# Side-chain replacements in a minibinder against very-short-patch-repair endonuclease

The target is the very-short-patch-repair endonuclease of Actinomycetes.

Target sequence: MHERNRGRAGTSEADRLLRSAGEGGHSEAERILHRLLRSAGFTGWAAHVWDHGFEIDVAFVRRRVAIEVDGWAWHRDPARFNRDAERQNILVNAGWHVLRFTWHRLTLDQEGVLAEIRTALARH

Starting binder sequence: SNSMTKKEKKAFRKIDKEVKKLYKKLKKGKVKPKDVLKLMKKVKKSGLSAEIVKVFMPFLIAILIVALQ

The predicted pose of the binder on its target:
Amino acid sequence: MHERNRGRAGTSEADRLLRSAGEGGHSEAERILHRLLRSAGFTGWAAHVWDHGFEIDVAFVRRRVAIEVDGWAWHRDPARFNRDAERQNILVNAGWHVLRFTWHRLTLDQEGVLAEIRTALARH
Amino acid sequence: SNSMTKKEKKAFRKIDKEVKKLYKKLKKGKVKPKDVLKLMKKVKKSGLSAEIVKVFMPFLIAILIVALQ
Repeated sequence: MHERNRGRAGTSEADRLLRSAGEGGHSEAERILHRLLRSAGFTGWAAHVWDHGFEIDVAFVRRRVAIEVDGWAWHRDPARFNRDAERQNILVNAGWHVLRFTWHRLTLDQEGVLAEIRTALARH
Repeated sequence: SNSMTKKEKKAFRKIDKEVKKLYKKLKKGKVKPKDVLKLMKKVKKSGLSAEIVKVFMPFLIAILIVALQ
């Protein structure tokens, strides 16, 4: 990652503030996902399931389907991106089929989200 | 119901695009506080649900704070 941006003091504080705001978007995305699963009648899932040192947002444990949500599609931290990739590889190698949805998709394309979840559960 | 109407989806996409554009300008140091305030007013007048407004507004407030520095 480069360290050059629009002034170091302002840039560092801006990054912290924007990350903090983005964490709230994750909570809203989780709330939408839980509501979708309940209203569509999905059973066998639990929230905040721990495996291999990671907390999975939503897991169908018997089927080994993990669902991760992102709060914001348009911002990204390179360090977080690398950590997320490493986490996903560990979960996949542990036998999880991993789905990932953004708050944008959970808000605008709920039918597509549900269809992808059904497809994953049908194969596992 | 949590389904959005066609009008609500259009408003969502427009605001989402404007927030992304403002964020890109922020990374370049080119954001004026008045432009952030105008977009915040547009979000409040958009007809979007309170739940959706609660996602956009904290991010816009963070941009505003940075722009005021």

All structures and binding outcomes are predictions from modelled interfaces, not measurements.

Design 1. The starting binder, the first template, receives p.Lys9Arg in helix 1, where Lys9 rests against target Leu108. If this replacement is applied, predicted binding goes down. Arg9 still meets Leu108, and binder Phe59 gains target His75, so the contacts do not explain the decline.

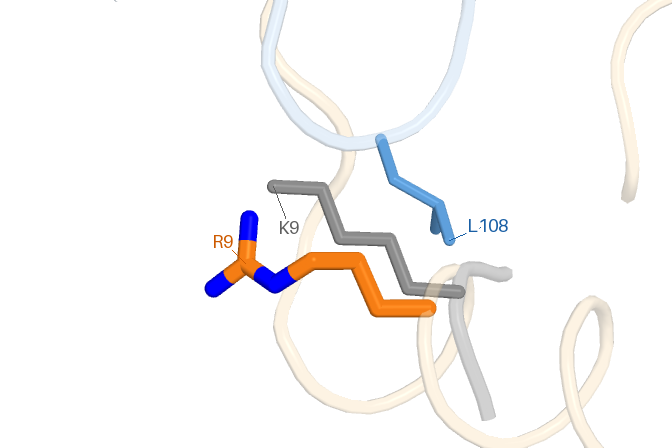
The p.Lys9Arg site beside target Leu108, with the old side chain gray, the new one orange and the target blue. These views use one predicted model apiece and draw its polar contacts as dashes; the discussion ignores those that don't recur across predictions.

Design 2. The replacements p.Val19Thr and p.Lys20Glu alter two helix 1 residues that lie against target Trp74. Probably, the pair leaves the modelled binder holding the target about as tightly. Neither new residue keeps a steady contact, which suggests that the original contacts contribute little. The template is unchanged.

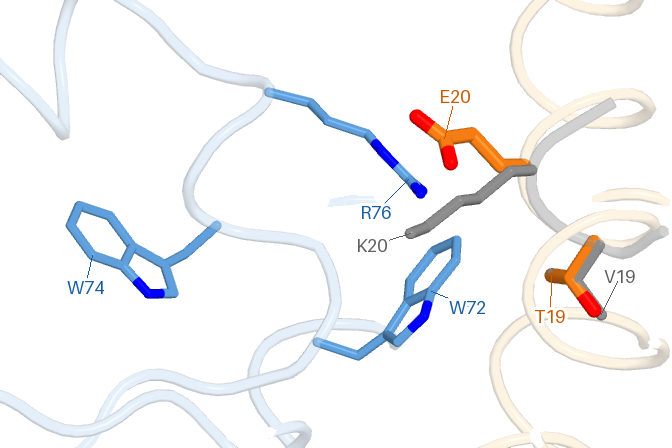
The p.Val19Thr and p.Lys20Glu sites with target Trp72, Trp74 and Arg76.

Design 3. Here p.Lys28Leu changes a helix 1 residue with no stable target contact, and p.Val66Phe a helix 3 residue touching target Ala14. For this pair, the predicted binding verdict is unfavorable. Leu28 stays unengaged, while Phe66 covers target Gly10, Ala14 and Leu17. Binder Leu26 gains target Ala14 and Leu18, but binder Ile65 loses Leu17. The ring may crowd its neighbour, although neither replacement is isolated.

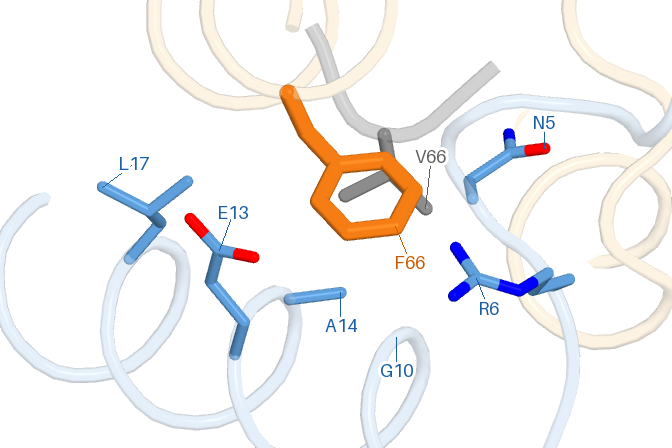
The p.Val66Phe site with target residues including Gly10, Ala14 and Leu17.

Design 4. In helix 3, p.Pro58Glu replaces a proline that grazes target Ala21. According to the prediction, this variant binds far better than the template. Glu58 only brushes target Ala21 and Gly24. Elsewhere, binder Asp16 gains a hydrogen bond to target Trp74, binder Glu51 meets target Glu28, and binder Ala62 leaves target Leu17. Proline lacks the amide hydrogen used in helical hydrogen bonding, so its removal may regularize the helix and reseat the binder. This design becomes the template.

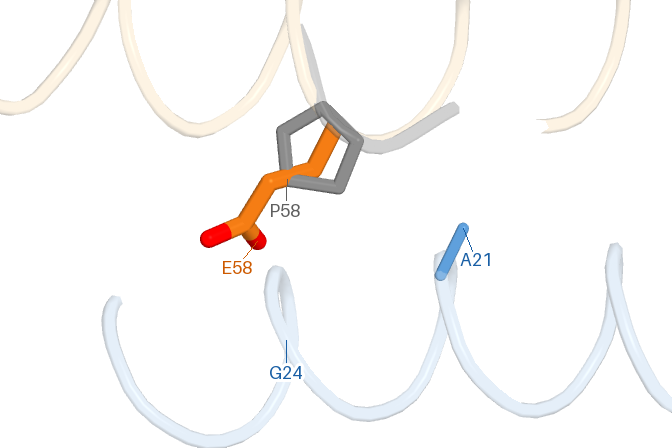
The p.Pro58Glu site with target Ala21 and Gly24.

Design 5. Helix 3 receives p.Val55Ala and p.Val66Ile. Val55 sits against target Glu28, Trp72 and Trp103, and Val66 against target Ala14. Assessed computationally, the binder greatly underperforms the template. Ala55 loses Trp72, and Ile66 shifts to target Leu17 and Leu18. Alanine may underfill the space beside the tryptophans, but this design alone cannot separate the replacements.

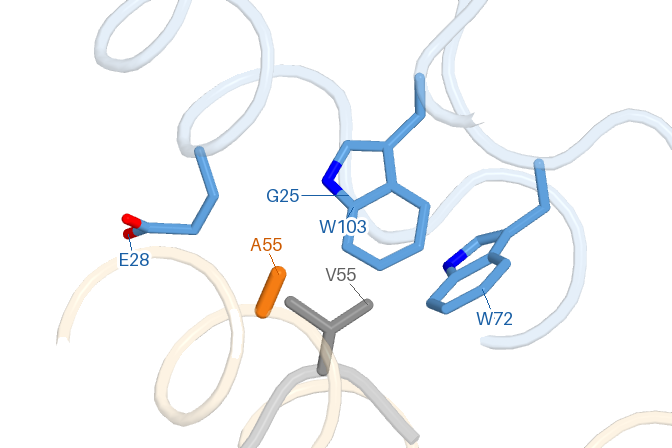
The p.Val55Ala site with target Gly25, Glu28, Trp72 and Trp103.

Design 6. The replacement p.Val55Pro changes the same valine beside target Glu28, Trp72 and Trp103. If it is applied, predicted binding falls sharply. Pro55 touches target Gly25, Glu28 and Trp103 but misses Trp72. New salt bridges, from binder Glu51 to target Arg35 and binder Lys54 to target Glu28, do not compensate. As with alanine, the lost Trp72 contact is a plausible cause, and proline may also distort the helix.

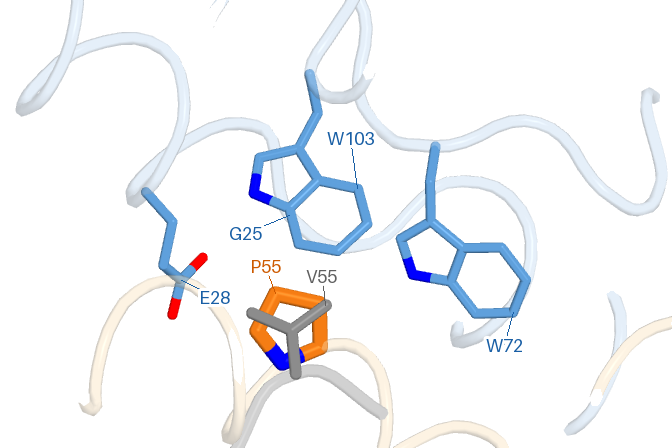
The p.Val55Pro site with target Gly25, Glu28, Trp72 and Trp103.

Design 7. With p.Val66Asp, an acid replaces the valine touching target Ala14. Probably, this leaves the modelled binder holding the target less tightly. Asp66 retains Ala14 and binder Ala62 regains target Leu17, but packing is lost between binder Asp16 and target His104, and between binder Ile52 and target Trp103. A carboxylate likely pays a desolvation cost on this nonpolar patch.

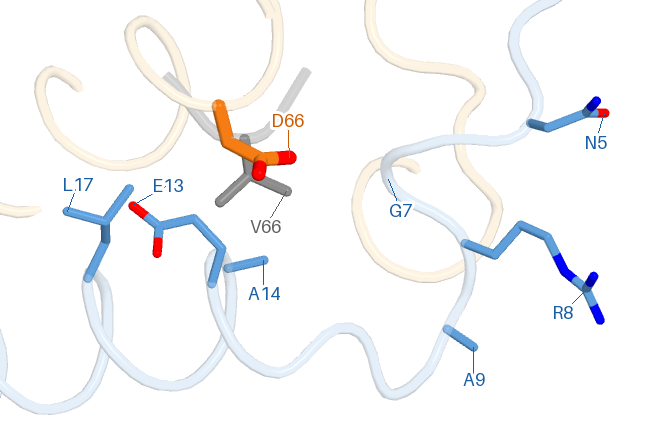
The p.Val66Asp site with target residues including Glu13, Ala14 and Leu17.

Design 8. Applied alone, p.Val66Ile adds one carbon to the side chain facing target Ala14. For this replacement, the predicted binding verdict is neutral. Ile66 contacts target Gly7, Ala14, Leu17 and Leu18 and forms a backbone hydrogen bond with Gly7, without evident benefit. This tolerance points to p.Val55Ala as the main liability in design 5. The template keeps Val66.

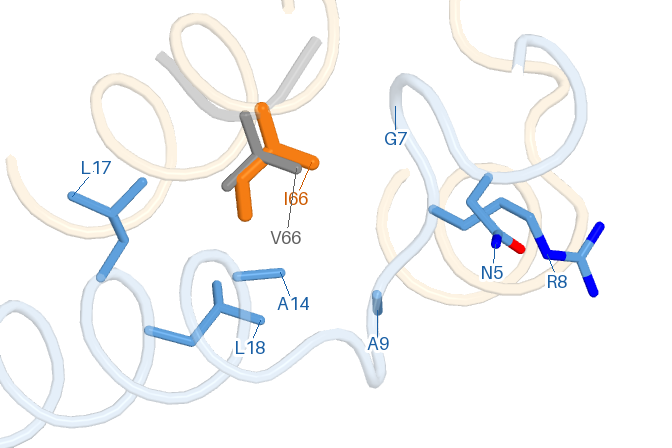
The p.Val66Ile site with target residues including Gly7, Ala14, Leu17 and Leu18.

Design 9. The replacement p.Ser1Gln alters the unengaged N terminus, and p.Lys20Phe the lysine lying on target Trp74. According to the prediction, this variant binds worse than the template. Gln1 skims target Gln110, and Phe20 lies against target Trp72 and Trp74. These added contacts offer no explanation for the loss.

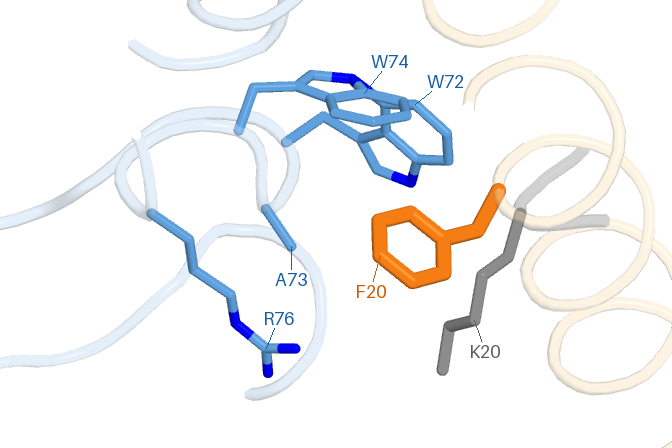
The p.Lys20Phe site with target Trp72, Ala73, Trp74 and Arg76.

Design 10. In helix 1, p.Phe12Pro replaces a ring that contacts target Trp103, His104, Thr107 and Leu108. Assessed computationally, the binder falls far short of the template. No reliable bound arrangement emerges. Proline probably both removes broad nonpolar packing and disturbs the helix.

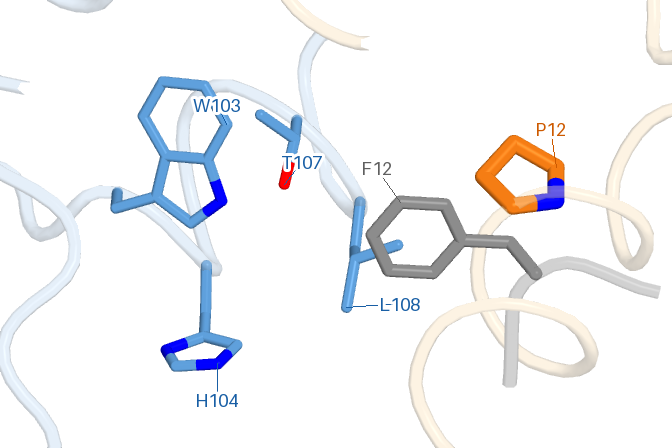
The p.Phe12Pro site with target Trp103, His104, Thr107 and Leu108.

Design 11. Here p.Met4Arg changes a loop residue touching target Thr107, and p.Phe12Arg the ring against target Trp103, His104, Thr107 and Leu108. If both are applied, predicted binding drops steeply. Again the binder cannot be placed with confidence. Arginine suits helices, so loss of the Phe12 ring is a plausible cause shared with design 10, although p.Met4Arg may contribute.

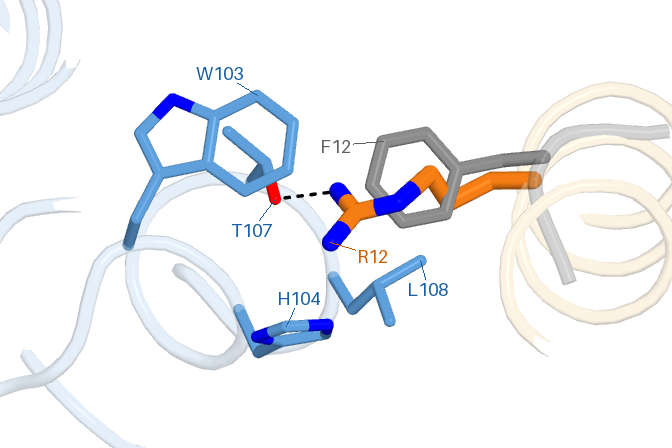
The p.Phe12Arg site with target Trp103, His104, Thr107 and Leu108.

Design 12. On its own, p.Lys20Phe exchanges the lysine on target Trp74 for an aromatic residue. Probably, it leaves the modelled binder attached less tightly. Phe20 only grazes target Trp72, and binder Asp16 loses its hydrogen bond to Trp74. Since glutamate is tolerated in design 2, the ring's rigid bulk is a likelier cause than the missing lysine.

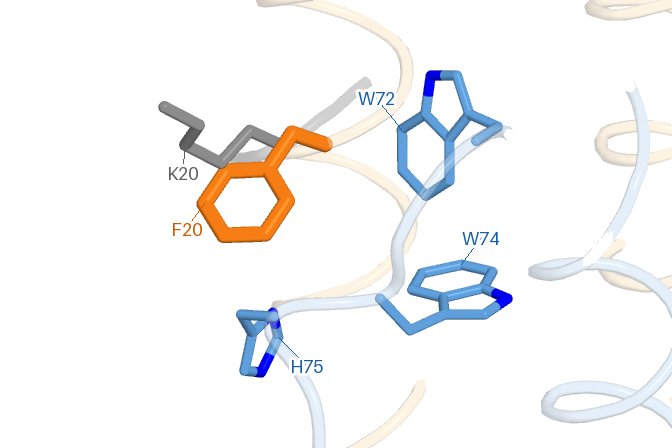
The p.Lys20Phe site with target Trp72, Trp74 and His75.

Design 13. In helix 1, p.Asp16Gln replaces an aspartate that hydrogen-bonds to target Trp74 and His104 and also rests against the latter. For this replacement, the predicted binding verdict is strongly unfavorable. No dependable complex is obtained, so contacts cannot be compared. The longer, flexible glutamine may lose those bonds while offering little in exchange.

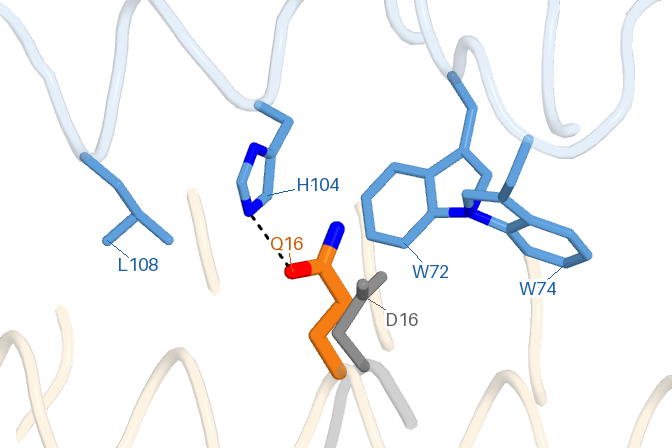
The p.Asp16Gln site with target Trp72, Trp74, His104 and Leu108.

Design 14. The replacement p.Asp16Tyr changes the same partner of target Trp74 and His104, while p.Glu51Asn changes a helix 3 residue touching target Glu28. According to the prediction, this variant binds better than the template. Tyr16 keeps a hydrogen bond to Trp74 and nestles among target Trp72, Trp74, Trp103 and His104, while Asn51 still meets Glu28. Aromatic packing may help, as may removing a negative charge beside Glu28, but their shares are unresolved. This design becomes the template.

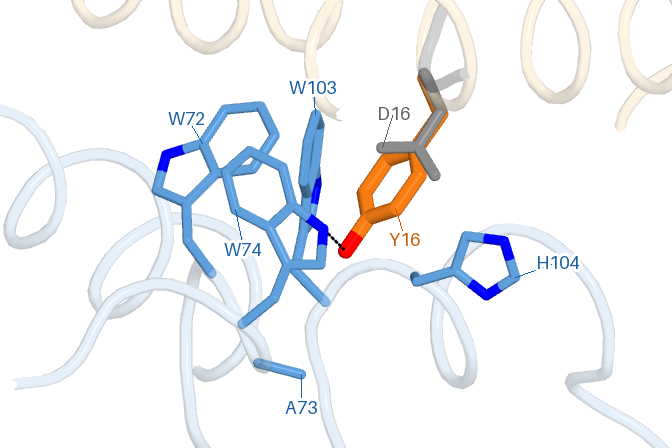
The p.Asp16Tyr site with target Trp72, Ala73, Trp74, Trp103 and His104.

Design 15. Helix 3 receives p.Val55Glu and p.Phe59Tyr. Val55 contacts target Gly25, Glu28, Trp72 and Trp103, and Phe59 contacts target Leu18, Trp72, Trp74 and His75. Assessed computationally, the binder underperforms the template by a wide margin. Glu55 hydrogen-bonds to target Ser27 and the Gly25 backbone but loses Trp72, while Tyr59 hydrogen-bonds to Trp74 and His75 but loses Leu18. The new bonds probably cannot repay lost nonpolar packing and an acid placed beside Glu28, though neither replacement is isolated.

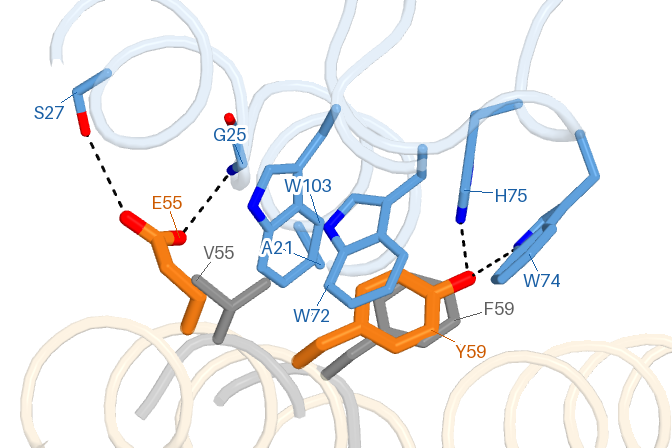
The p.Val55Glu and p.Phe59Tyr sites with target residues including Gly25, Ser27, Trp72, Trp74 and His75.

Design 16. With p.Phe59Lys, lysine replaces the ring against target Leu18, Trp72, Trp74 and His75. If it is applied, predicted binding goes down. Lys59 lies along target Ala21, Trp72 and Trp74 and hydrogen-bonds to the backbones of the first two, but loses Leu18 and His75. A slender, charged chain probably fills this largely nonpolar site less well.

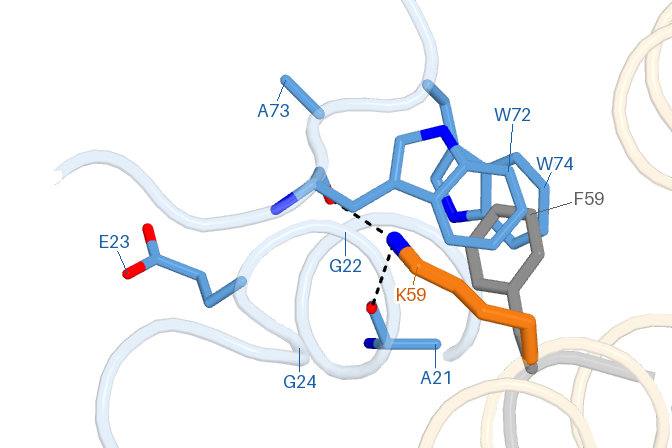
The p.Phe59Lys site with target residues including Ala21, Trp72 and Trp74.

The best binder overall is design 14, which carries p.Asp16Tyr, p.Glu51Asn and p.Pro58Glu. Its interface is modelled with confidence, and it is predicted to bind far better than the starting binder.

Final binder sequence: SNSMTKKEKKAFRKIYKEVKKLYKKLKKGKVKPKDVLKLMKKVKKSGLSANIVKVFMEFLIAILIVALQ

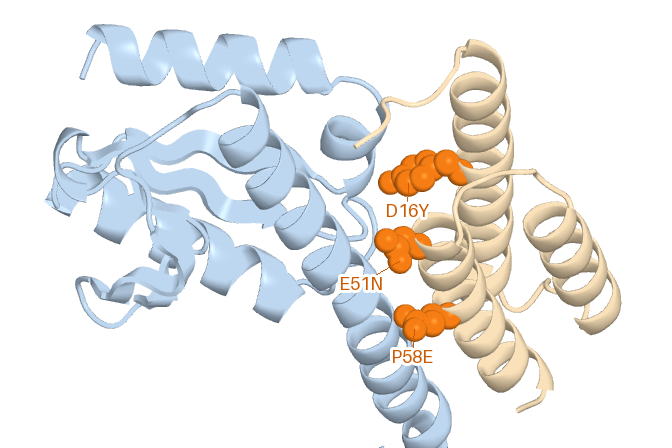
The whole final complex, with the target pale blue, the binder pale orange and side chains that differ from the start as orange spheres.

The predictions favor a binder that covers target Trp72, Trp74 and Trp103 and their neighbours with aromatic and aliphatic side chains. Binder positions 12, 16, 55 and 59 appear to carry the interface, preferring phenylalanine at 12 and 59, valine at 55, and a hydrogen-bonding tyrosine at 16, tested only together with Asn51. Glutamate is much preferred to proline at binder position 58, and either valine or isoleucine suits 66. The predictions disfavor proline at the helical positions tested, alanine at 55, glutamine at 16, arginine at 9 and phenylalanine at 20, as well as designs with charge at 12, 55, 59 or 66. Extra hydrogen bonds and salt bridges bring no predicted gain in designs that give up the central nonpolar packing.